# Editing a minibinder against a Pseudonocardiaceae phosphoesterase

The target is a phosphoesterase from Pseudonocardiaceae, possibly one domain of it: MKLGILADAHGNLAAFERALTELADEADEVLVAGDAFSDHRFSNEIVKLIRCAGAHYVLGNHELSFLSPANARARESSRVSRLELDFVSRAPTELRVRLGGMRVLMVHGSPWPPYGRYLDPGSPEFDHADELDADLVVLGHTHLPMARRVRGTLVVNPGSVGMSDQPGLGDSVGYALADTGSGEVSFRTFPNPRRAS

The starting design is a 90-residue minibinder: MSKKKFTEEEIKELPEKVARKVYIPVRKFKRKYPSSPSPKEILDVALFLHEFFVRQELEKNADKMTPGQIDLFRKFAEELFDKLLEEISR

In silico complex, binder last:
Amino acid sequence: MKLGILADAHGNLAAFERALTELADEADEVLVAGDAFSDHRFSNEIVKLIRCAGAHYVLGNHELSFLSPANARARESSRVSRLELDFVSRAPTELRVRLGGMRVLMVHGSPWPPYGRYLDPGSPEFDHADELDADLVVLGHTHLPMARRVRGTLVVNPGSVGMSDQPGLGDSVGYALADTGSGEVSFRTFPNPRRAS
Amino acid sequence: MSKKKFTEEEIKELPEKVARKVYIPVRKFKRKYPSSPSPKEILDVALFLHEFFVRQELEKNADKMTPGQIDLFRKFAEELFDKLLEEISR
Repeated sequence: MKLGILADAHGNLAAFERALTELADEADEVLVAGDAFSDHRFSNEIVKLIRCAGAHYVLGNHELSFLSPANARARESSRVSRLELDFVSRAPTELRVRLGGMRVLMVHGSPWPPYGRYLDPGSPEFDHADELDADLVVLGHTHLPMARRVRGTLVVNPGSVGMSDQPGLGDSVGYALADTGSGEVSFRTFPNPRRAS
Repeated sequence: MSKKKFTEEEIKELPEKVARKVYIPVRKFKRKYPSSPSPKEILDVALFLHEFFVRQELEKNADKMTPGQIDLFRKFAEELFDKLLEEISR
């Protein structure tokens, strides 16, 4: 089974649409590891795509901030779709699902407390990833692509599909493909359409 | 920029690609909610995905098509979508 893995779109609709269109050709399931939009600017369009495509979705820190009391007025705006807001408000912060024979654990920041922290590719916490009762661990948040195997547990961060803000990646954004049969992970990149203007 | 014009065979394949991209997620949507989404919710999702993937295919490939080939693509995509709607309403 091929899994398409996205994270950190941050309201970049053109990039998200391209990634989802490419994945519709190759992936059997789509995983969205949070931060689909910015905490000050809900994206009706990205959320509708996630919902209608039947993607697996967890809340990132930007979704949690938007759902917080501090953003009550922003949520009440007539420009925010009630249907899409309801979908986001029901989404989990942690997802466990079996896909293609793999036990998948998906979170946005960290599967270990504190759950909102950044886990860079070199983080020593990953040395314990096989203790998470998962075959595949998916996360985002750092905007840094990563694939790492820890004693039979595969850990994947797809990087950011919407933000070209990491050193060494230039103006590129992208996503990951994971094959649950082989355990192979590939990263796909394309020029950030926000920067092409 | 330097994209080849589509062959007749390639033009026939594009509507089928769109139909598959709509059918798979619609089938998943029906199964993801054991209390079953209403027929209207299923139709709304199907219509949205159809329009989205038709637009994406045209944005990607219209410079490789004649106006007549664009019209043919739209007609076949609509015919396959109507068949999909019949199938998901069973």

Every structure and effect on binding here is a model's best guess, computed rather than measured.

Variant 1. The edit is F to L at position 52, in the binder's second helix, where the phenylalanine rests against the target's E17 and L49. Against the target, the L52 form is predicted to perform far worse than the baseline, which for now remains the starting design. The model cannot place this variant with confidence. Leucine is still hydrophobic, so the site probably needs the reach or flat face of the ring.

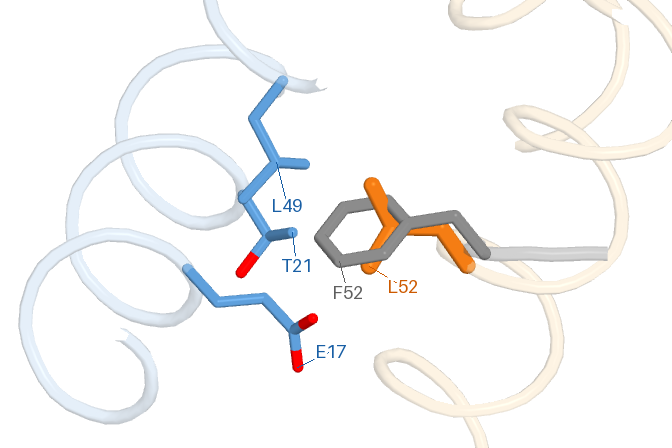
F to L at position 52, with the old side chain in gray, the new one in orange and the target's E17, T21 and L49 in blue. These views use one predicted model apiece and draw its polar contacts as dashes; the text counts only contacts that most of the models share.

Variant 2. One helical turn away, the edit is F to M at position 48. This ring packs against the target's K48, L49 and C52. Methionine makes predicted binding much weaker and is dropped. No reliable bound structure emerges, perhaps because a slim, flexible chain cannot cover that patch as a broad ring does.

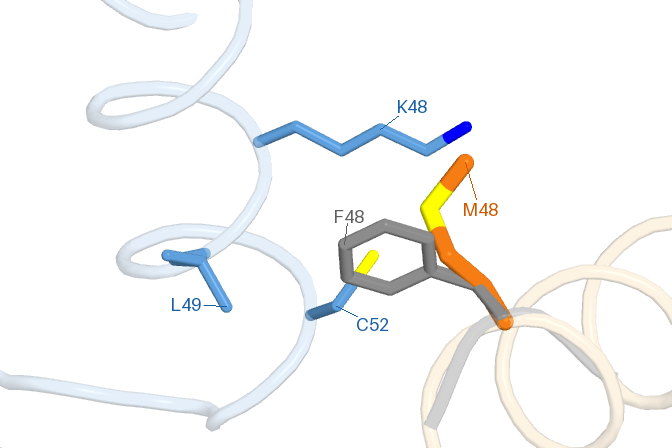
F to M at position 48, overlaid on the earlier design's pose, near the target's K48, L49 and C52.

Variant 3. In the first helix, the edit is K to Q at position 21. The lysine lies against the target's A24 and forms a salt bridge with its D25. Against the baseline, the edit likely ties on binding, so lysine stays. Glutamine keeps the A24 contact and gives up the salt bridge, which suggests that this charge pair adds little.

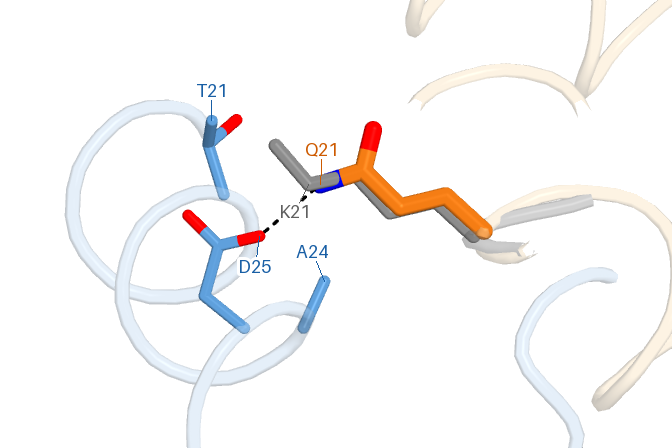
K to Q at position 21, beside the target's T21, A24 and D25.

Variant 4. The edit is I to L at position 24, a first-helix residue with no lasting target contact. The L24 form is predicted to perform better than the baseline and takes its place. Leucine makes no lasting contact either, so the interface does not explain the gain. It generally suits a helix better than isoleucine does, and may steady this part of the binder.

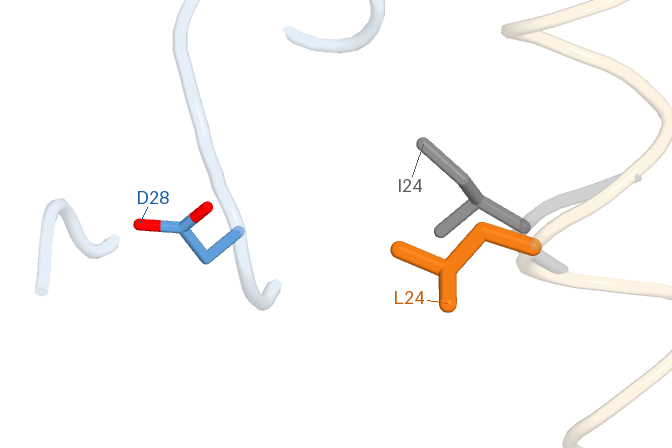
I to L at position 24, with the target's D28 nearby.

Variant 5. The edit is K to Q at position 28, further along the first helix. The lysine hydrogen-bonds to the backbone of the target's D28 and forms a salt bridge with its E29. Glutamine makes computed binding weaker and is not kept. It offers only a hydrogen bond to E29. Elsewhere, binder K17 pairs with target D25 and binder K32 bonds to the backbone of target G54, but these apparently cannot make up for losing a positive charge beside an acidic patch.

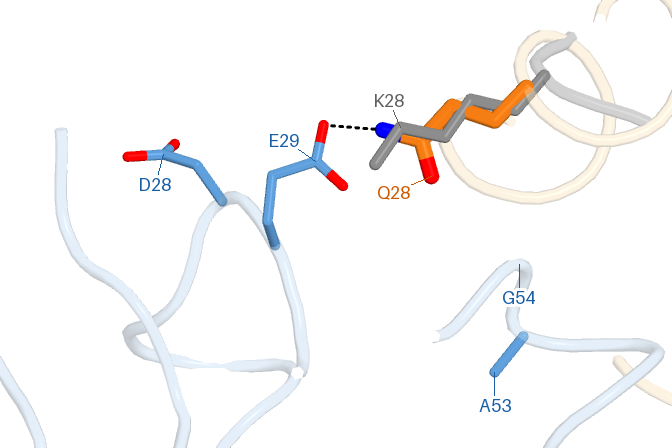
K to Q at position 28, among the target's D28, E29, A53 and G54.

Variant 6. The edit is F to R at position 48, replacing the ring that covers the target's K48, L49 and C52. Against the baseline, arginine likely loses on binding by a wide margin, and phenylalanine stays. The model finds no convincing placement. A positive charge near the target's K48 and R51 may be unwelcome, but neutral methionine also fares badly, so the missing ring is the simpler explanation.

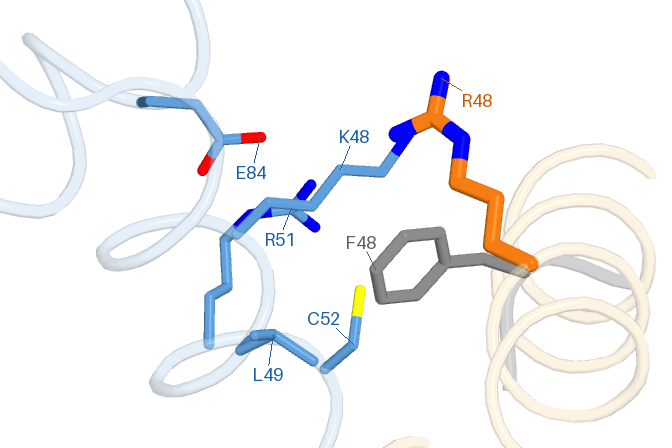
R replacing F at position 48, overlaid on the earlier design's pose, with the target's K48, L49, R51, C52 and E84.

Variant 7. In the second helix, the edit is Q to M at position 56. The glutamine touches the target's T21 and hydrogen-bonds to it. The M56 form is expected to perform better against the target, and it becomes the baseline. Methionine packs against both T21 and E17, and binder F53 now reaches T21 too. Even polar residues have carbon-rich surfaces, and covering these seems to be worth more than the hydrogen bond.

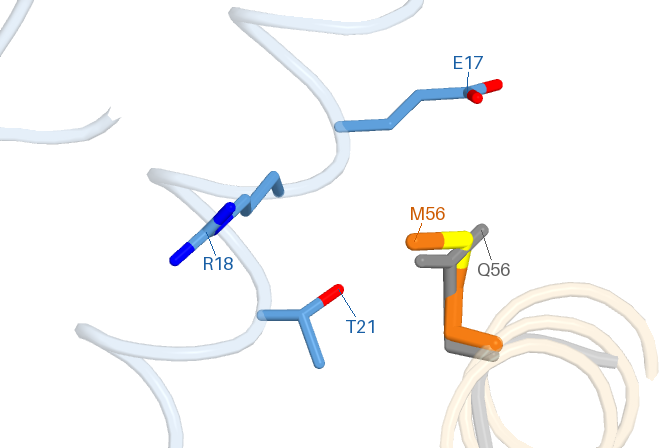
Q to M at position 56, facing the target's E17, R18 and T21.

Variant 8. The edit is P to F at position 25, where a proline in the first helix touches the target's A53. Phenylalanine makes predicted binding stronger and joins L24 and M56 in the baseline. The ring spreads over the target's L20, A24 and A53, and removing proline may also let the helix form more regularly.

The neighbors adjust as well. Binder F29 now packs against target R51 and C52, while binder F53 lets go of target T21. The salt bridge to target E29 passes from binder K28 to binder R31. The gain probably reflects both the wider hydrophobic contact and this resettling.

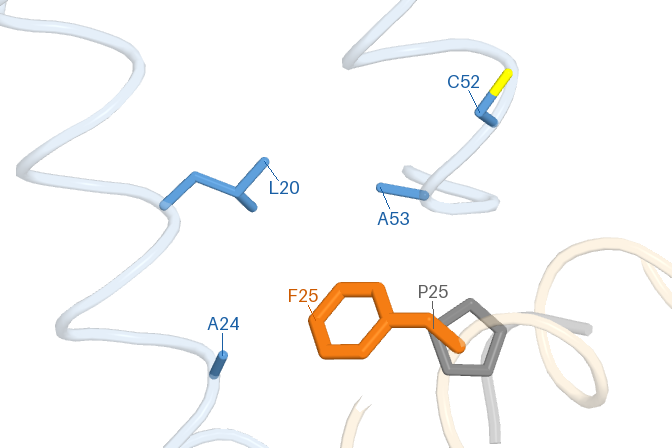
P to F at position 25, with the target's L20, A24, C52 and A53.

Variant 9. The edit is K to R at position 17, a first-helix residue with no regular partner on the target. Against the baseline, arginine likely ties on binding and is not adopted. It finds no steady partner either, as might be expected when one long, positive side chain replaces another outside the interface.

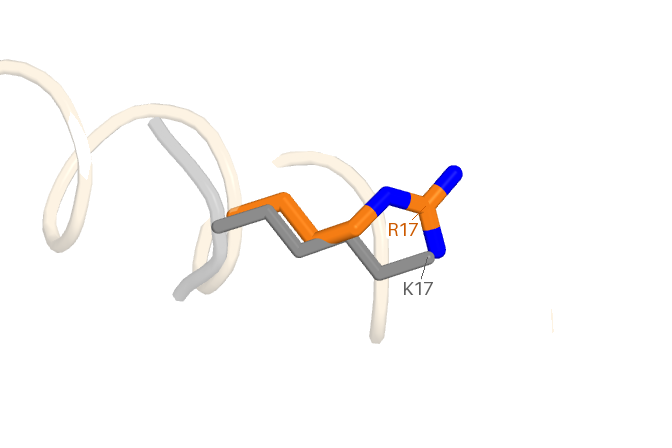
K to R at position 17, with no target residue close enough to draw.

Variant 10. The edit is K to A at position 21, removing most of the side chain that meets the target's A24 and D25. The A21 form is predicted to perform on a par with the baseline, which stands. Alanine only grazes A24, and the salt bridge is gone. Binder K28 gains a contact with target D28, while binder M56 loses its contact with target T21. Together with the glutamine result, this suggests that the K21 salt bridge is dispensable.

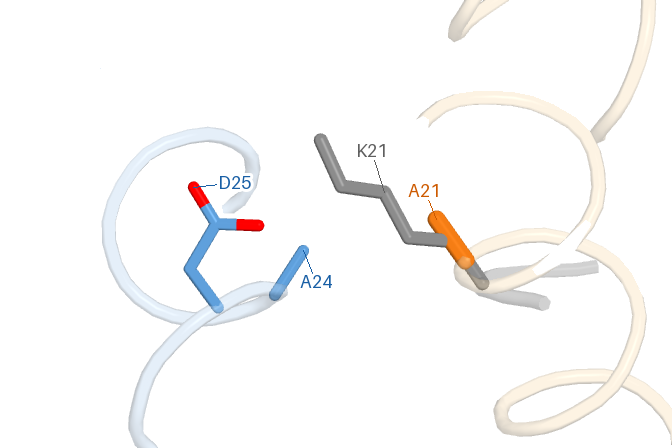
K to A at position 21, beside the target's A24 and D25.

Variant 11. The edit is R to Q at position 90, the binder's last residue, which has no consistent target contact. It makes computed binding about the same, and arginine stays. Glutamine is likewise unengaged, so the charge at this tail seems unimportant. Binder K28 settles against target D28 here too, without apparent benefit.

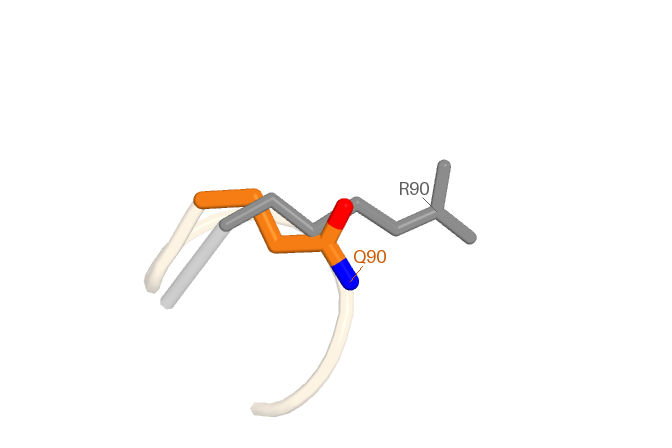
R to Q at position 90, with no target residue in range.

Variant 12. In the third helix, the edit is F to E at position 76, where the ring makes no sustained contact with the target. Against the baseline, glutamate likely ties on binding and is not carried forward. It also stays clear of the target, which may be why so drastic a swap matters little. A tie on predicted binding does not show that the binder's own stability is unharmed.

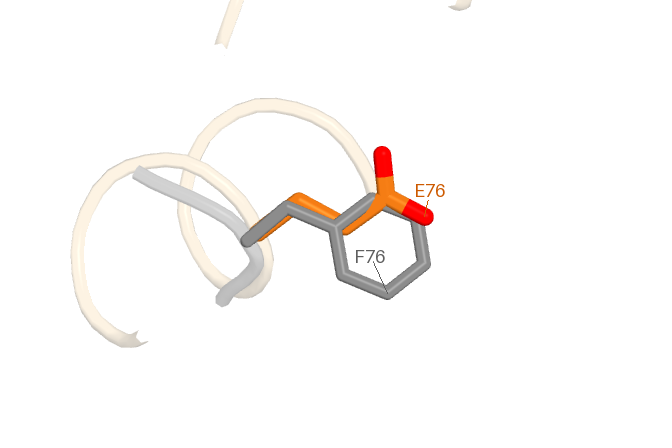
F to E at position 76, with no target residue near enough to show.

Variant 13. The edit is K to Y at position 32, in the loop after the first helix. In the current baseline, this lysine packs against the target's G54 and H56, hydrogen-bonding to the G54 backbone and to H56. The Y32 form is expected to perform about as well, so lysine remains. Tyrosine lies against the target's E29 and H56 and hydrogen-bonds to E29. One mix of packing and polar contact appears to substitute for another.

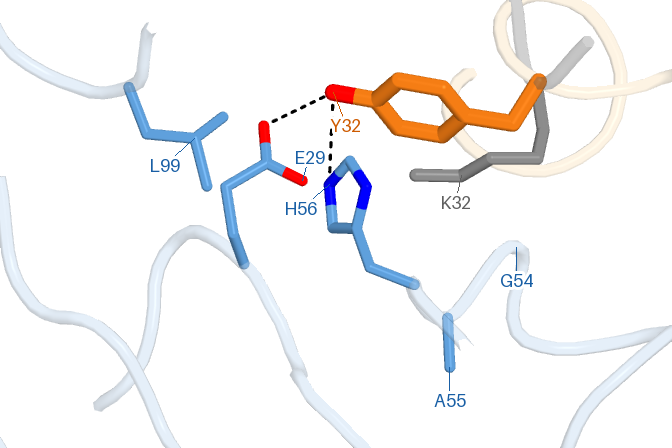
K to Y at position 32, with the target's E29, G54, A55, H56 and L99.

Variant 14. The edit is M to L at position 56, where methionine spans the target's E17 and T21. Leucine makes predicted binding much weaker, and methionine stays. The shorter, branched side chain keeps T21 but no longer reaches E17. Hydrophobicity alone seems insufficient here: methionine's advantage over both glutamine and leucine probably comes from being nonpolar, long and flexible all at once.

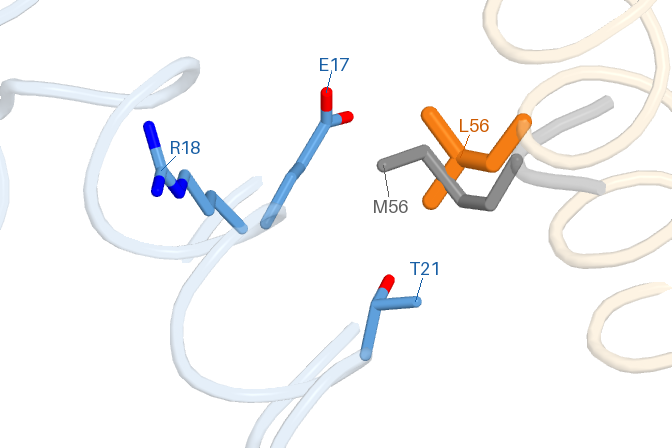
M to L at position 56, facing the target's E17, R18 and T21.

Variant 15. Next door in the second helix, the edit is E to A at position 57, which has no stable target contact. Against the baseline, alanine likely ties on binding and is set aside. It makes no stable contact of its own. Binder K32 loses its hydrogen bond to target H56, suggesting that this bond carries little weight.

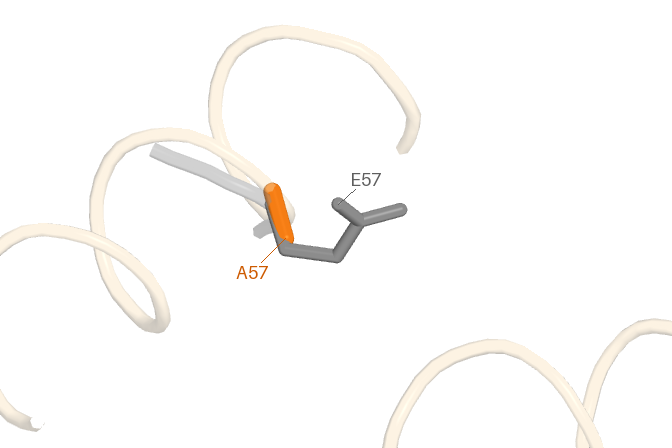
E to A at position 57, with no target residue close enough to draw.

Variant 16. The edit is K to Y at position 28. In the current baseline, the lysine only brushes the target's A27, D28, E29, A53 and G54. The Y28 form is predicted to perform far worse and is discarded. Yet tyrosine packs against D28 and hydrogen-bonds to its backbone, so firmer contact is no guarantee. Like glutamine, it removes a positive charge near two acidic residues, and its bulk may add to the cost.

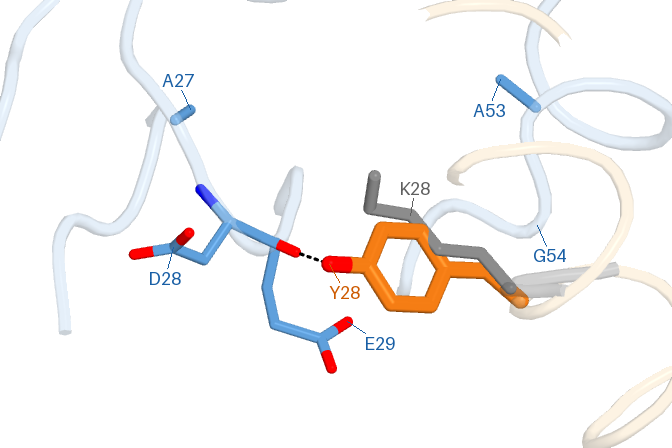
K to Y at position 28, among the target's A27, D28, E29, A53 and G54.

Variant 17. The edit is K to E at position 28, reversing the charge of the side chain that skims the target's D28, E29 and their neighbors. Glutamate makes computed binding much weaker, so lysine stays. The new negative charge sits close to target E29 and probably repels it. Binder F53 regains target T21, but binder F29, K32 and F52 lose, respectively, packing against R51, a hydrogen bond to H56 and packing against L20. All the substitutions at position 28 point toward a need for positive charge, even without a steady salt bridge.

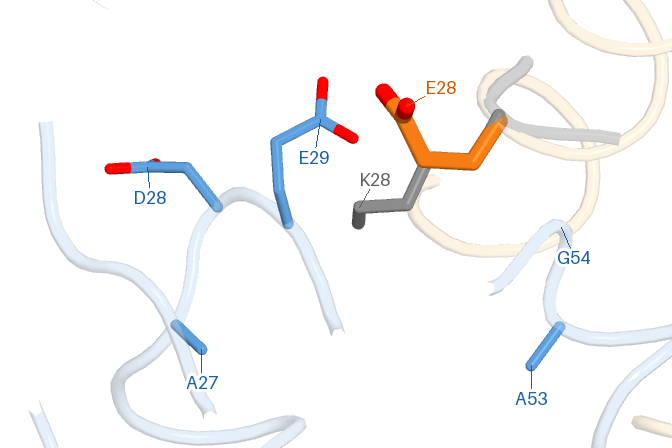
K to E at position 28, with the target's A27, D28, E29, A53 and G54.

Variant 18. The edit is Y to L at position 33, a loop residue with no persistent target contact. Against the baseline, leucine likely ties on binding, and tyrosine is retained. Leucine does not engage the target either. Binder F25 slips off target L20 at no evident cost, so its benefit may not depend on that contact alone.

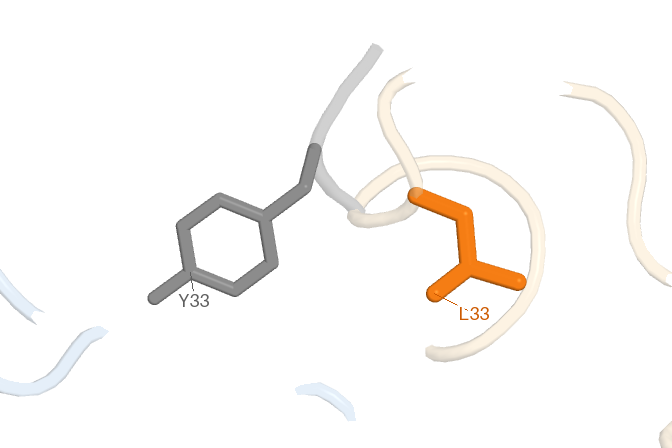
Y to L at position 33, with the old binder overlaid on the new pose and no target residue in range.

The best design overall is variant 8, which carries I to L at position 24, P to F at position 25 and Q to M at position 56. It is predicted to bind far better than the starting design, with a confidently modelled interface.

Its sequence is: MSKKKFTEEEIKELPEKVARKVYLFVRKFKRKYPSSPSPKEILDVALFLHEFFVRMELEKNADKMTPGQIDLFRKFAEELFDKLLEEISR

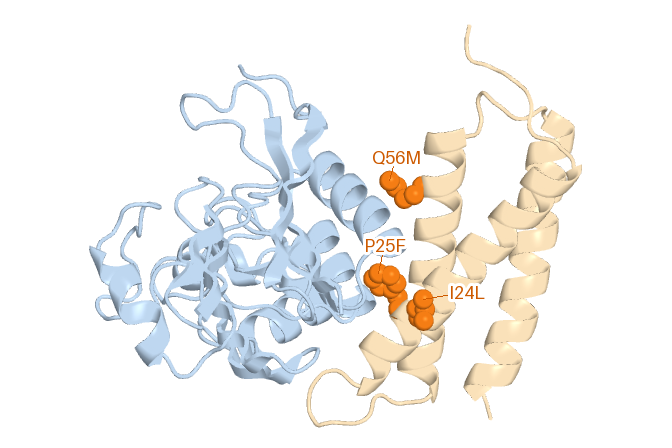
The final complex, with the target in pale blue, the binder in pale orange and the side chains that differ from the start as orange spheres.

For this target, the predictions favor a hydrophobic binder face over the helical surface formed by the target's L20, A24, L49, C52 and A53. They favor phenylalanine at binder positions 25, 48 and 52, and long, flexible methionine at 56 to reach the target's E17 and T21. Leucine at binder position 24 seems to help indirectly. Binder F29, V45, L49 and F53 add packing, while R31 and R55 pair with the target's E29 and E17, though none of these is tested by an edit.

At the rim, the predictions favor a positive charge at binder position 28, beside the target's D28 and E29. Binder positions 21 and 32 are more forgiving despite their contacts, and positions 17, 33, 57, 76 and 90 tolerate the swaps tried. The changes to avoid, by these predictions, are giving up the rings at 48 or 52, shortening the methionine at 56 to leucine, and putting a neutral or acidic side chain at 28.